The binder covers a helical patch on an archaeal topoisomerase, an enzyme that manages DNA topology. Phenylalanine, valine and leucine side chains give the patch a greasy centre, bordered by both acidic and basic residues.

Target sequence: MFEDWDEWIRSLKKDSKEKLILVEGKKDKKALTMLGIRPEAIITLKGKAMFKIVEEIVDYGKECIILFDLDKKGKELYAEISKLLRRFGIKVDNRYRNFLFKTKLRQIEGILHYLKTIEA

Starting binder, a 91-residue minibinder: MSDEELEEEFLIYLARRFLADIRRIERQGLSPEEEERQKQAFMRSREGRTKFRLVAEALVAAGRVSASEVDGMTIDQKIDLVRRYLRLRSQ

In silico complex, binder last:
Amino acid sequence: MFEDWDEWIRSLKKDSKEKLILVEGKKDKKALTMLGIRPEAIITLKGKAMFKIVEEIVDYGKECIILFDLDKKGKELYAEISKLLRRFGIKVDNRYRNFLFKTKLRQIEGILHYLKTIEA
Amino acid sequence: MSDEELEEEFLIYLARRFLADIRRIERQGLSPEEEERQKQAFMRSREGRTKFRLVAEALVAAGRVSASEVDGMTIDQKIDLVRRYLRLRSQ
């Protein structure tokens, strides 16, 4: 379990070297890239069908971190995608998502603004 | 939709994607030797290998073919096995 945001960010940077990071859209990807996460590790849904995304991740074969919005739709997408990924041999690392539930951040696209407000 | 139905729909999707890639190779107007070589490359690729394996495992689990039979198949027989999967699931 991560103790704070500094550990979360540092670990995500390290894990991005060997794991895929799935986010909903380009704004989420931009936010993570501005935190120093390798853009090559970040996959966006980008209007793709769910099965297309799962196909791509299964074909690639790397462990996956999923950072969707924590609203109703994002929770439903997480449940379906994580279930298919696990069923077809992809480990889903949920430590990063679980940490978000302990904070007030609900969308990755807002992480930079959020971090600035809690530092003040 | 049940977890089993979701998994089945995903397998059908993968089978269709596999055959779409095979059809793409077949429509290039290649010599028979070059077509065979491209099909071999696809079947050795992570994409082709993974899709075939998942579909074949579903057929083995359903008792439609044995694992030893699958291991002995030629490339054309493996492609036909994926076509058979789709026929069984479209009924």
């Amino acid at each position: 379990m991560f103790e704070d945001w500094d550990e979360w960010i540092r670990s995500l940077k390290k894990d991005s070297k060997e794991k895929l990071i799935l986010v909903e859209g380009k704004k989420d990807k931009k936010a993570l890239t501005m935190l120093g996460i390798r853009p090559e590790a970040i996959i966006t849904l980008k209007g793709k069908a769910m099965f297309k995304i799962v196909e791509e991740i299964v074909d690639y074969g790397k462990e996956c971190i999923i950072l969707f919005d924590l609203d109703k739709k994002g929770k439903e997408l997480y449940a379906e995608i994580s279930k298919l990924l696990r069923r077809f041999g992809i480990k889903v690392d949920n430590r990063y998502r679980n940490f978000l539930f302990k904070t007030k951040l609900r969308q990755i696209e807002g992480i930079l603004h959020y971090l600035k407000t809690i530092e003040a | 939709m049940s977890d089993e139905e979701l998994e089945e729909e995903f397998l059908i999707y993968l089978a269709r994607r596999f055959l779409a890639d095979i059809r793409r190779i077949e429509r290039q107007g290649l010599s028979p030797e070059e077509e065979e070589r491209q099909k071999q490359a696809f079947m050795r690729s992570r994409e082709g290998r993974t899709k075939f394996r998942l579909v074949a495992e579903a057929l083995v689990a359903a008792g439609r073919v044995s694992a030893s039979e699958v291991d002995g198949m030629t490339i054309d027989q493996k492609i036909d096995l994926v076509r058979r999967y789709l026929r069984l699931r479209s009924q």

The binder's first helix lies across the target's F51, E55, L84 and F88, while its third helix reaches E55, D59, Y60 and F88. All structures and changes in binding described here are computed, and none has been checked by measurement. Each step places mutations in the running best binder so far and compares the result with it.

## Step 1: positions 11 and 13

For L11Y+Y13K, predicted affinity falls sharply. In the starting binder, L11 rests against the target's F88, and Y13 lies on the target's F51 while hydrogen bonding to E55. The variant cannot be placed reliably, so its contacts are unknown. Extra bulk at 11 or the loss of the ring at 13 could be responsible. Neither mutation is kept.

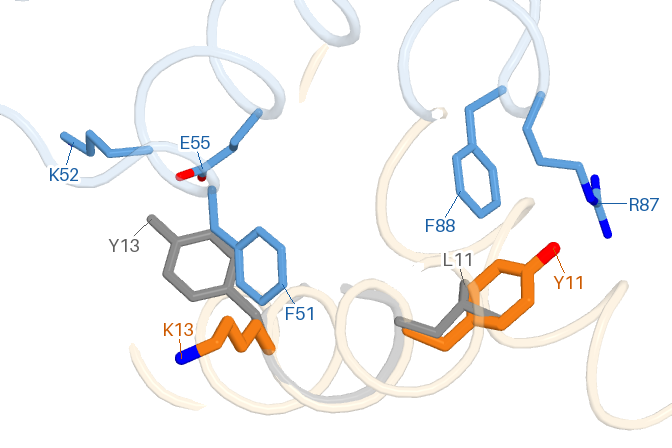
L11Y+Y13K is laid onto the earlier pose near the target's F51, E55 and F88, with old side chains gray, new ones orange and target residues blue. Here and below, any dashes link polar atoms that lie close in one sampled model; the text goes by what most predictions agree on, which may be fewer bonds.

## Step 2: position 10

The predicted binding outcome for F10Y, against the running best, is a loss. The binder's F10 sits mid-helix, at the centre of the interface, touching the target's F51, V54, E55, L84 and F88. Tyrosine keeps the hydrophobic neighbours but loses E55. Its hydroxyl probably pays a price for entering a greasy site without a hydrogen-bond partner. F10 stays.

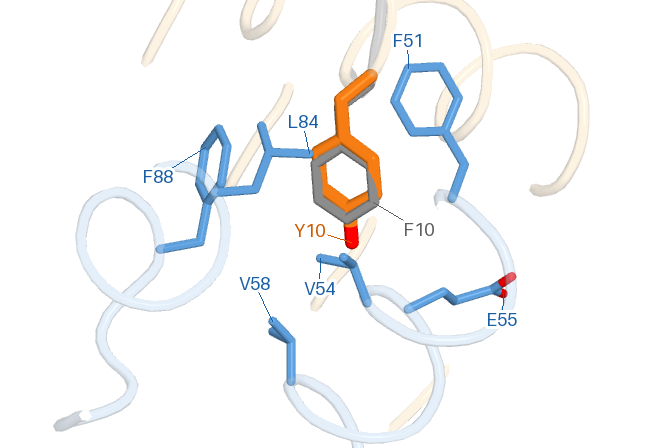
F10Y is shown among the target's F51, V54, E55, V58, L84 and F88.

## Step 3: positions 6 and 13

If the binder takes on L6Y+Y13H, its engagement with the target is expected to be preserved. Y6 retains leucine's contacts with the target's F51, E80 and L84 and adds a hydrogen bond to E80. H13, another polar ring, reproduces tyrosine's contacts with F51 and E55, hydrogen bond included. Elsewhere, the binder's T50 gains the target's V58, while F10 loses the target's L84. These shifts bring no net benefit, and the pair is set aside.

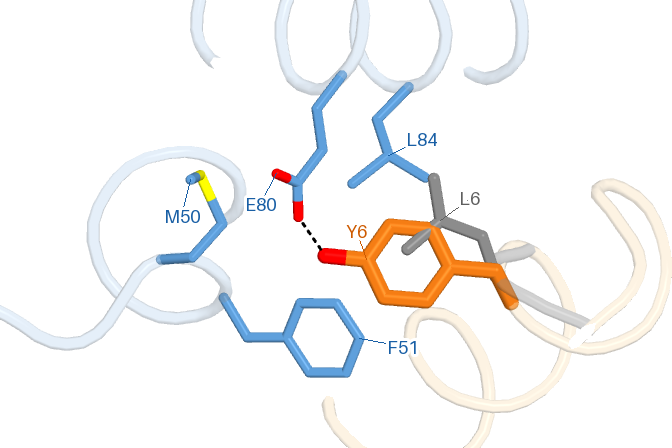
L6Y is shown beside the target's M50, F51, E80 and L84.

## Step 4: position 68

With S68E in place, the running best is predicted to be matched as a binder. Position 68 is on the binder's fourth helix, and neither serine nor glutamate makes a lasting contact with the target. The added charge appears too remote to matter and is not kept.

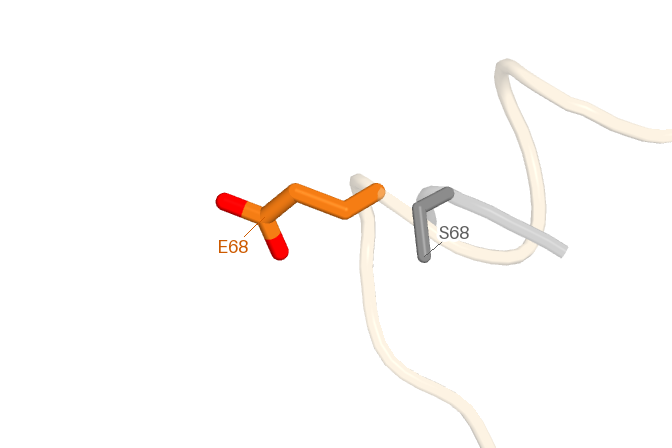
S68E is shown with no target residue near enough to draw.

## Step 5: position 17

R17L sends predicted affinity steeply down. The binder's R17, on the first helix, lies against the target's E55 and forms a salt bridge with it, despite the nearby positive charge of the target's K52. With leucine, no dependable model of the complex emerges. The salt bridge apparently matters more than any relief from that repulsion, and R17 stays.

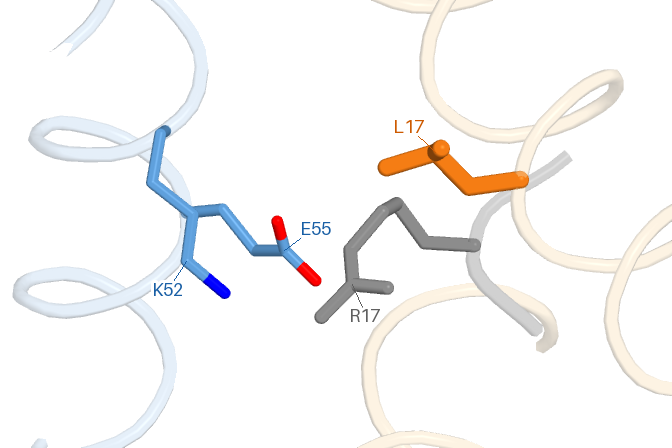
R17L is shown near the target's K52 and E55.

## Step 6: positions 9 and 46

Relative to the running best, the computed binding outcome for E9A+R46P is a gain. A9 still touches the target's F51, now without a charge beside the ring. On the third helix, R46 lay against the target's D59 and Y60 and hydrogen bonded to their backbone, whereas P46 only grazes D59.

The binder's T50 gains the target's V58, and the binder's E47 no longer has its charge close to the target's D59. Less repulsion and a reseated helix may outweigh the lost hydrogen bonds, though neither mutation can be credited alone. Both are carried forward.

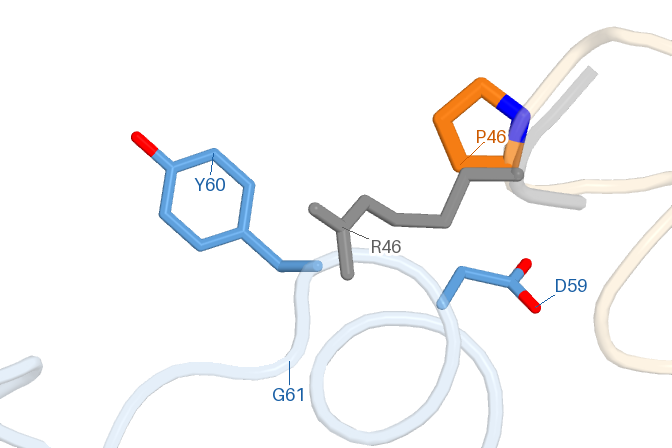
R46P is shown beside the target's D59, Y60 and G61.

## Step 7: positions 9 and 50

Should the binder take on A9E+T50S, its modelled engagement is severely impaired. The restored E9 still touches the target's F51. Serine, lacking threonine's methyl group, gives up the target's V58 and hydrogen bonds to D59.

The third helix finds new contacts, including a salt bridge from the binder's R53 to the target's D59. On the first helix, however, E7 and L11 lose the target's F88, and R17 stops lying against the target's E55. This suggests a shift that weakens the central packing. Both mutations are dropped.

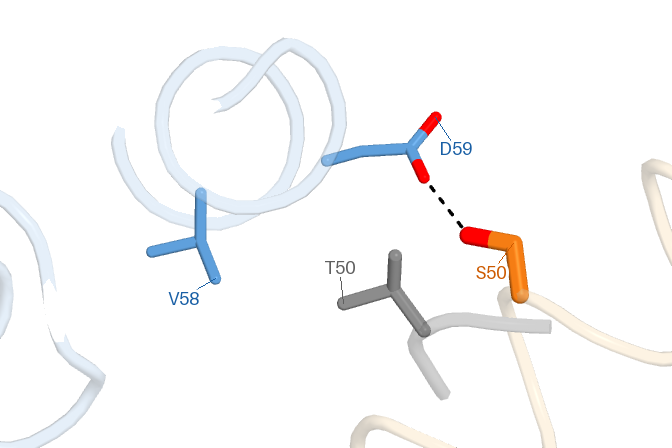
T50S is shown next to the target's V58 and D59.

## Step 8: position 50

If T50K goes ahead, the running best is predicted to remain by far the better binder. Lysine trades contact with the target's V58 for a salt bridge to D59. The binder's A58 and A61 reach the target's F88 and R87, respectively, but the binder's E7 and L11 again come away from F88. In both replacements at 50, a polar bond to D59 seems poor compensation for the disturbed packing. T50 stays.

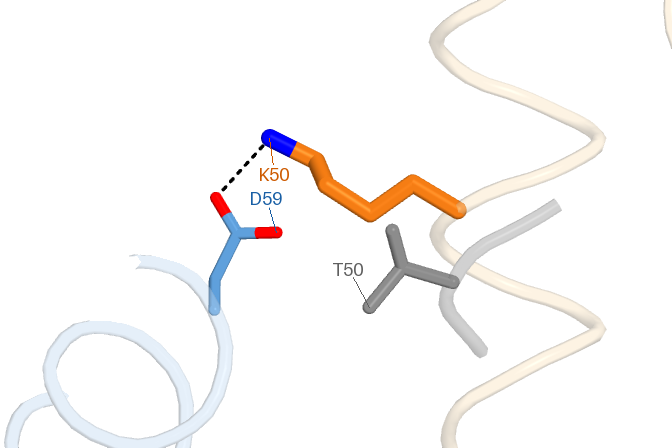
T50K is shown by the target's D59, with the old binder laid onto the new pose.

## Step 9: positions 7 and 10

For E7K+F10V, predicted affinity drops heavily. The binder's E7 lies against the target's R87 and F88 and forms a salt bridge with R87, so lysine would face a like charge. Valine at 10 would leave much of the central ring's space empty. Either could explain why the variant has no trustworthy placement, and neither is kept.

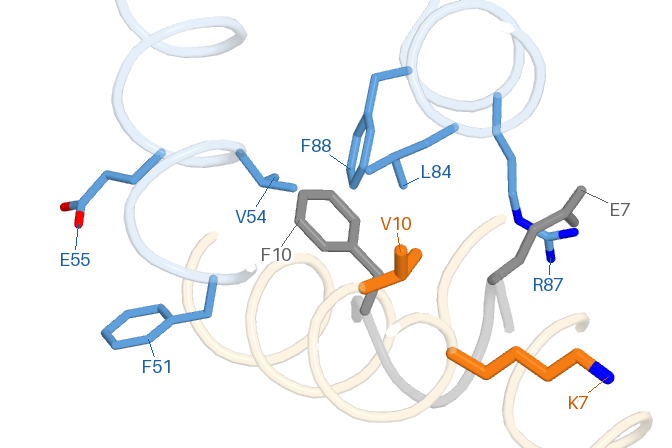
E7K+F10V is shown with the target's F51, V54, E55, L84, R87 and F88.

## Step 10: positions 16 and 47

The predicted binding outcome for R16Q+E47M, set against the running best, is a wash. Neither arginine nor glutamine at 16 holds a contact with the target. At 47, glutamate rests against the target's D59, while methionine only brushes it. Removing the acid in this way shows no evident benefit, and the running best is unchanged.

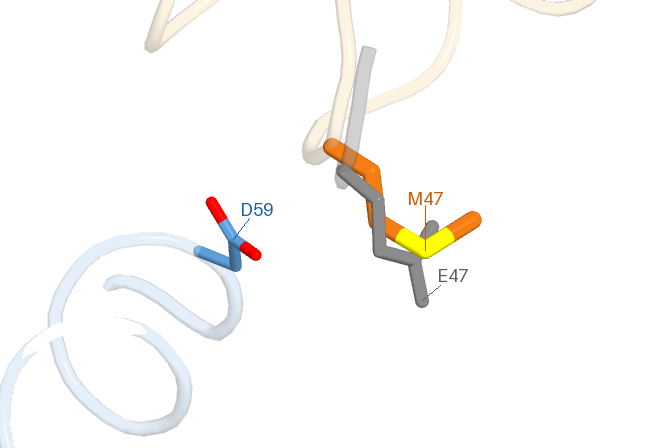
E47M is shown beside the target's D59.

## Step 11: position 10

If the binder adopts F10M, its engagement is expected to be greatly impaired. The ring's contacts with the target's F51, V54, E55, L84 and F88 give way to a complex too uncertain to interpret. Methionine is hydrophobic but flexible and narrow. Taken with F10Y, this suggests that the site needs a broad, rigid and wholly nonpolar side chain. F10 is retained.

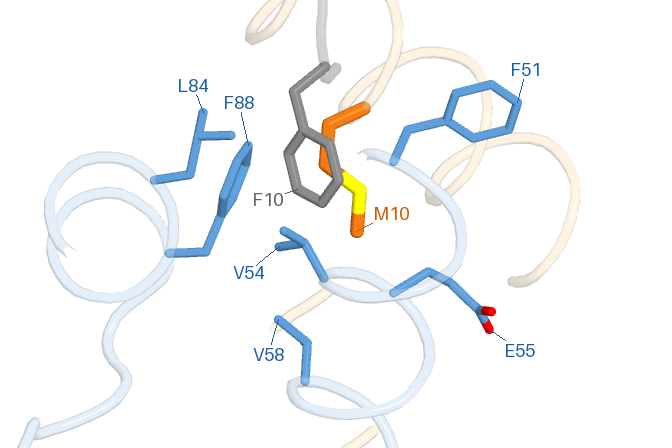
F10M is shown among the target's F51, V54, E55, V58, L84 and F88.

## Step 12: position 61

With A61E, the running best is outperformed in predicted binding. Alanine at this third-helix position has no stable contact with the target, whereas the longer glutamate forms a salt bridge with the target's R87. The likely benefit is an added charge pair at the rim that takes nothing from the centre. A61E joins E9A+R46P.

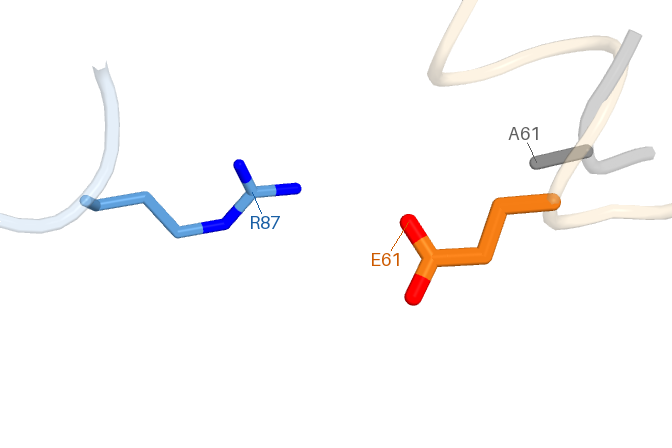
A61E is shown with the target's R87.

## Step 13: positions 11 and 51

L11W+K51D brings a steep fall in predicted affinity, and the binder's position becomes uncertain. Its K51 forms salt bridges with the target's E55 and D59, so aspartate would put an acid between two acids. Tryptophan may also crowd the target's F88, where L11 rests. The two effects cannot be separated, and both mutations are dropped.

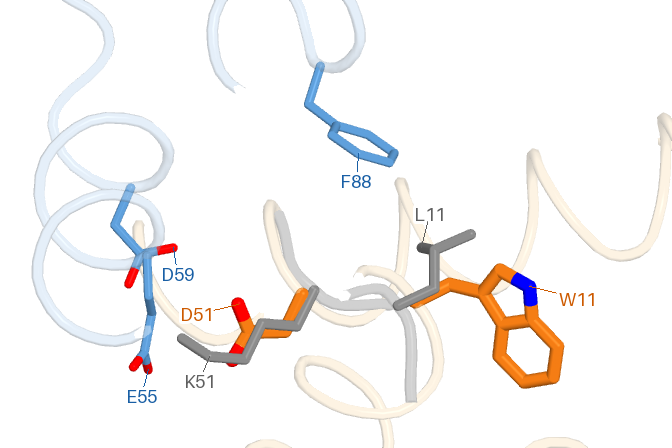
L11W+K51D is laid onto the earlier pose near the target's E55, D59 and F88.

## Step 14: positions 3 and 13

For D3T+Y13A, the computed binding outcome against the running best is a loss. T3 gives up aspartate's salt bridge and hardly reaches the target's K83. A13 still touches the target's F51 but loses E55 and its hydrogen bond. The binder's R49 and T50 gain polar bonds to the target's D59, while its E7 and R17 lose packing against the target's F88 and E55, respectively. A loosened first helix is a plausible cause. D3 and Y13 stay.

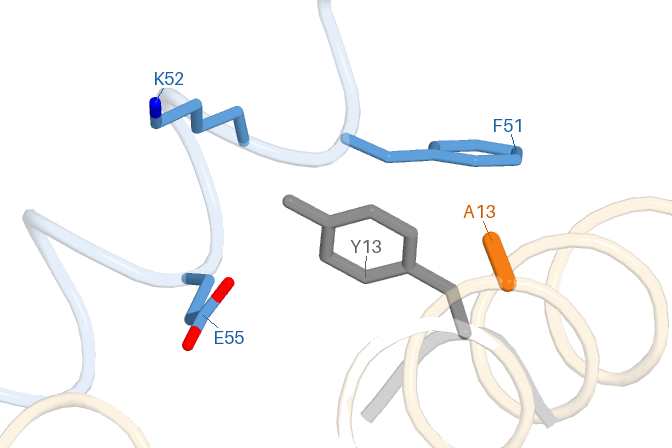
Y13A is shown near the target's F51, K52 and E55.

## Step 15: positions 9 and 47

Once the binder carries A9I+E47G, its engagement is predicted to be impaired. I9 touches the target's F51, as alanine does, and G47 only skims the target's V58 and D59. Some contacts appear, such as the binder's L14 with the target's F88, but the binder's L6, F10 and L11 lose the target's F51, E55 and F88, respectively. Branched isoleucine may nudge the first helix, or glycine may loosen the third. Neither is kept.

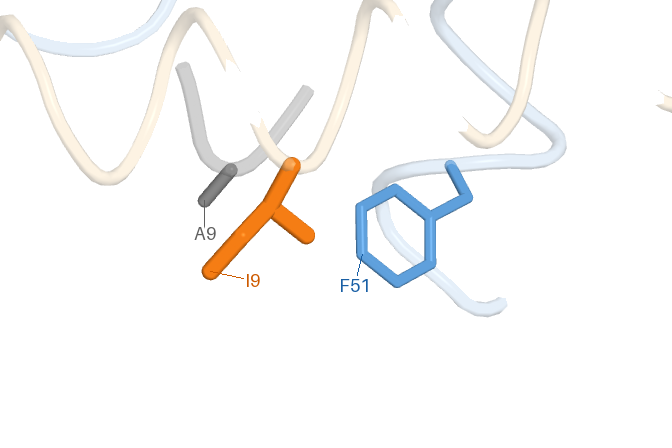
A9I is shown against the target's F51.

## Step 16: positions 7 and 47

If E7A+E47P goes ahead, the running best is expected to be outperformed. A7 keeps contact with the target's R87 and F88 but gives up the salt bridge, and the binder's E61 also loses its bridge to R87. P47 settles against the target's D59 and Y60.

The binder's P46 now reaches the target's Y60, its T50 hydrogen bonds to the backbone of the target's D59, and its F10 gains the target's V58. A closer fit appears to outweigh the lost charge pairs, though the credit cannot be divided. Both mutations are carried forward.

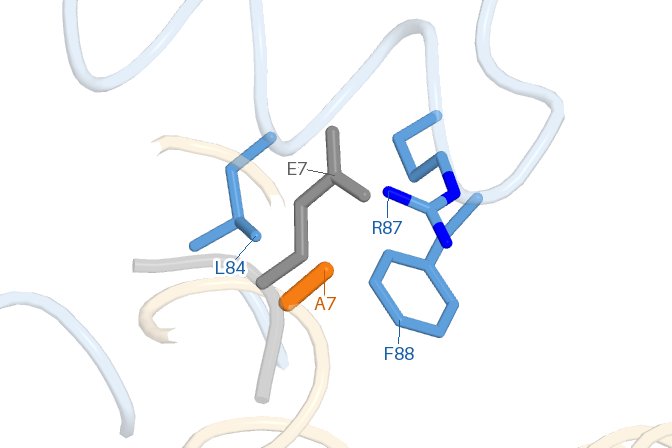
E7A is shown beside the target's L84, R87 and F88.

## Step 17: position 7

With A7V, predicted affinity goes down. Valine touches the same target residues as alanine, R87 and F88, so the contacts do not explain the decline. Its branching close to the backbone may fit poorly here or suit the helix less well. A7 stays.

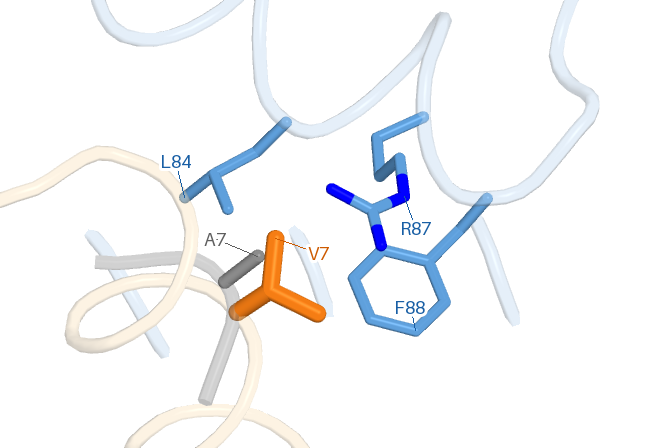
A7V is shown beside the target's L84, R87 and F88.

## Step 18: positions 9 and 80

Compared with the running best, A9R+D80A comes out even in predicted binding. R9 keeps the contact with the target's F51, and the binder's Y13 gains the target's K52. Position 80, on the binder's fifth helix, has no lasting target contact in either form. Position 9 evidently has room for a long, flexible side chain, but the pair is not adopted.

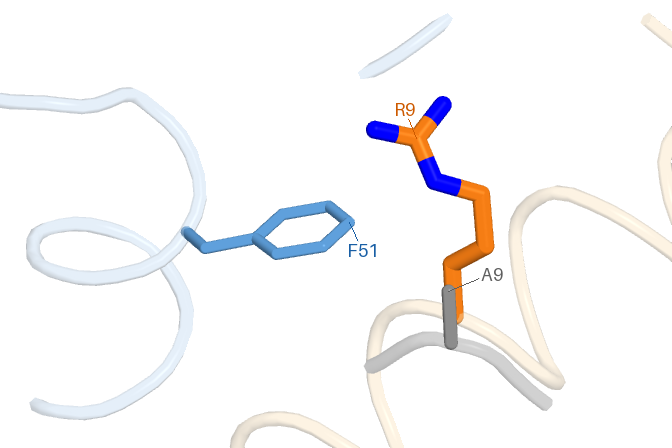
A9R is shown against the target's F51.

## The resulting design

The best design is the one from step 16, carrying E7A+E9A+R46P+E47P+A61E. It is predicted to bind far better than the starting design, and its interface is modelled with confidence.

Final binder: MSDEELAEAFLIYLARRFLADIRRIERQGLSPEEEERQKQAFMRSPPGRTKFRLVAEALVEAGRVSASEVDGMTIDQKIDLVRRYLRLRSQ

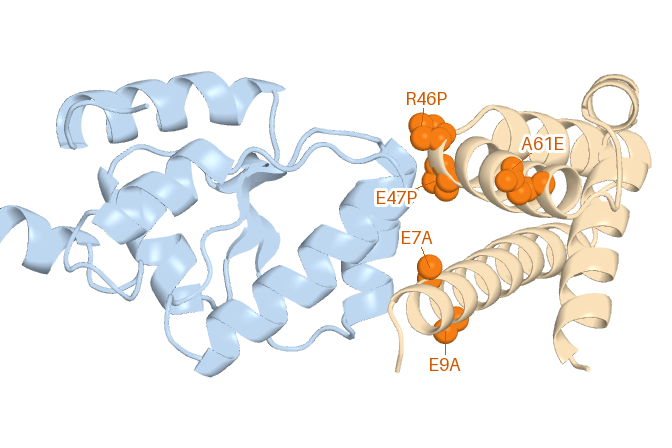
The whole final complex is shown with the target pale blue, the binder pale orange and the side chains that differ from the start as orange spheres.

## What the target wants

The predictions favor phenylalanine at binder position 10, set among the target's F51, V54, V58, L84 and F88. Around it, the binder's L6 covers the target's F51, and its L11 and L54 cover the target's F88. Tyrosine and methionine at 10 both lower predicted binding. Large aromatics at 11 are suspect, although they appear only alongside other mutations.

The target's acidic E55 and D59 favor positive partners, supplied by the binder's R17 and K51, along with a hydrogen-bonding ring at binder position 13. The binder's D3 pairs with the target's K83. Glutamate at binder position 61 improves predicted binding when introduced, though its bridge to the target's R87 is absent from the final model.

Close to the surface, the models favor compact side chains: alanine over valine at binder position 7, threonine at 50 against the target's V58, and prolines at 46 and 47 against the target's Y60, each proline supported only as part of a pair. They argue against removing the charge at 17, against placing like charges face to face, and against winning a polar bond to the target's D59 at the cost of the first helix's packing on the target's F88.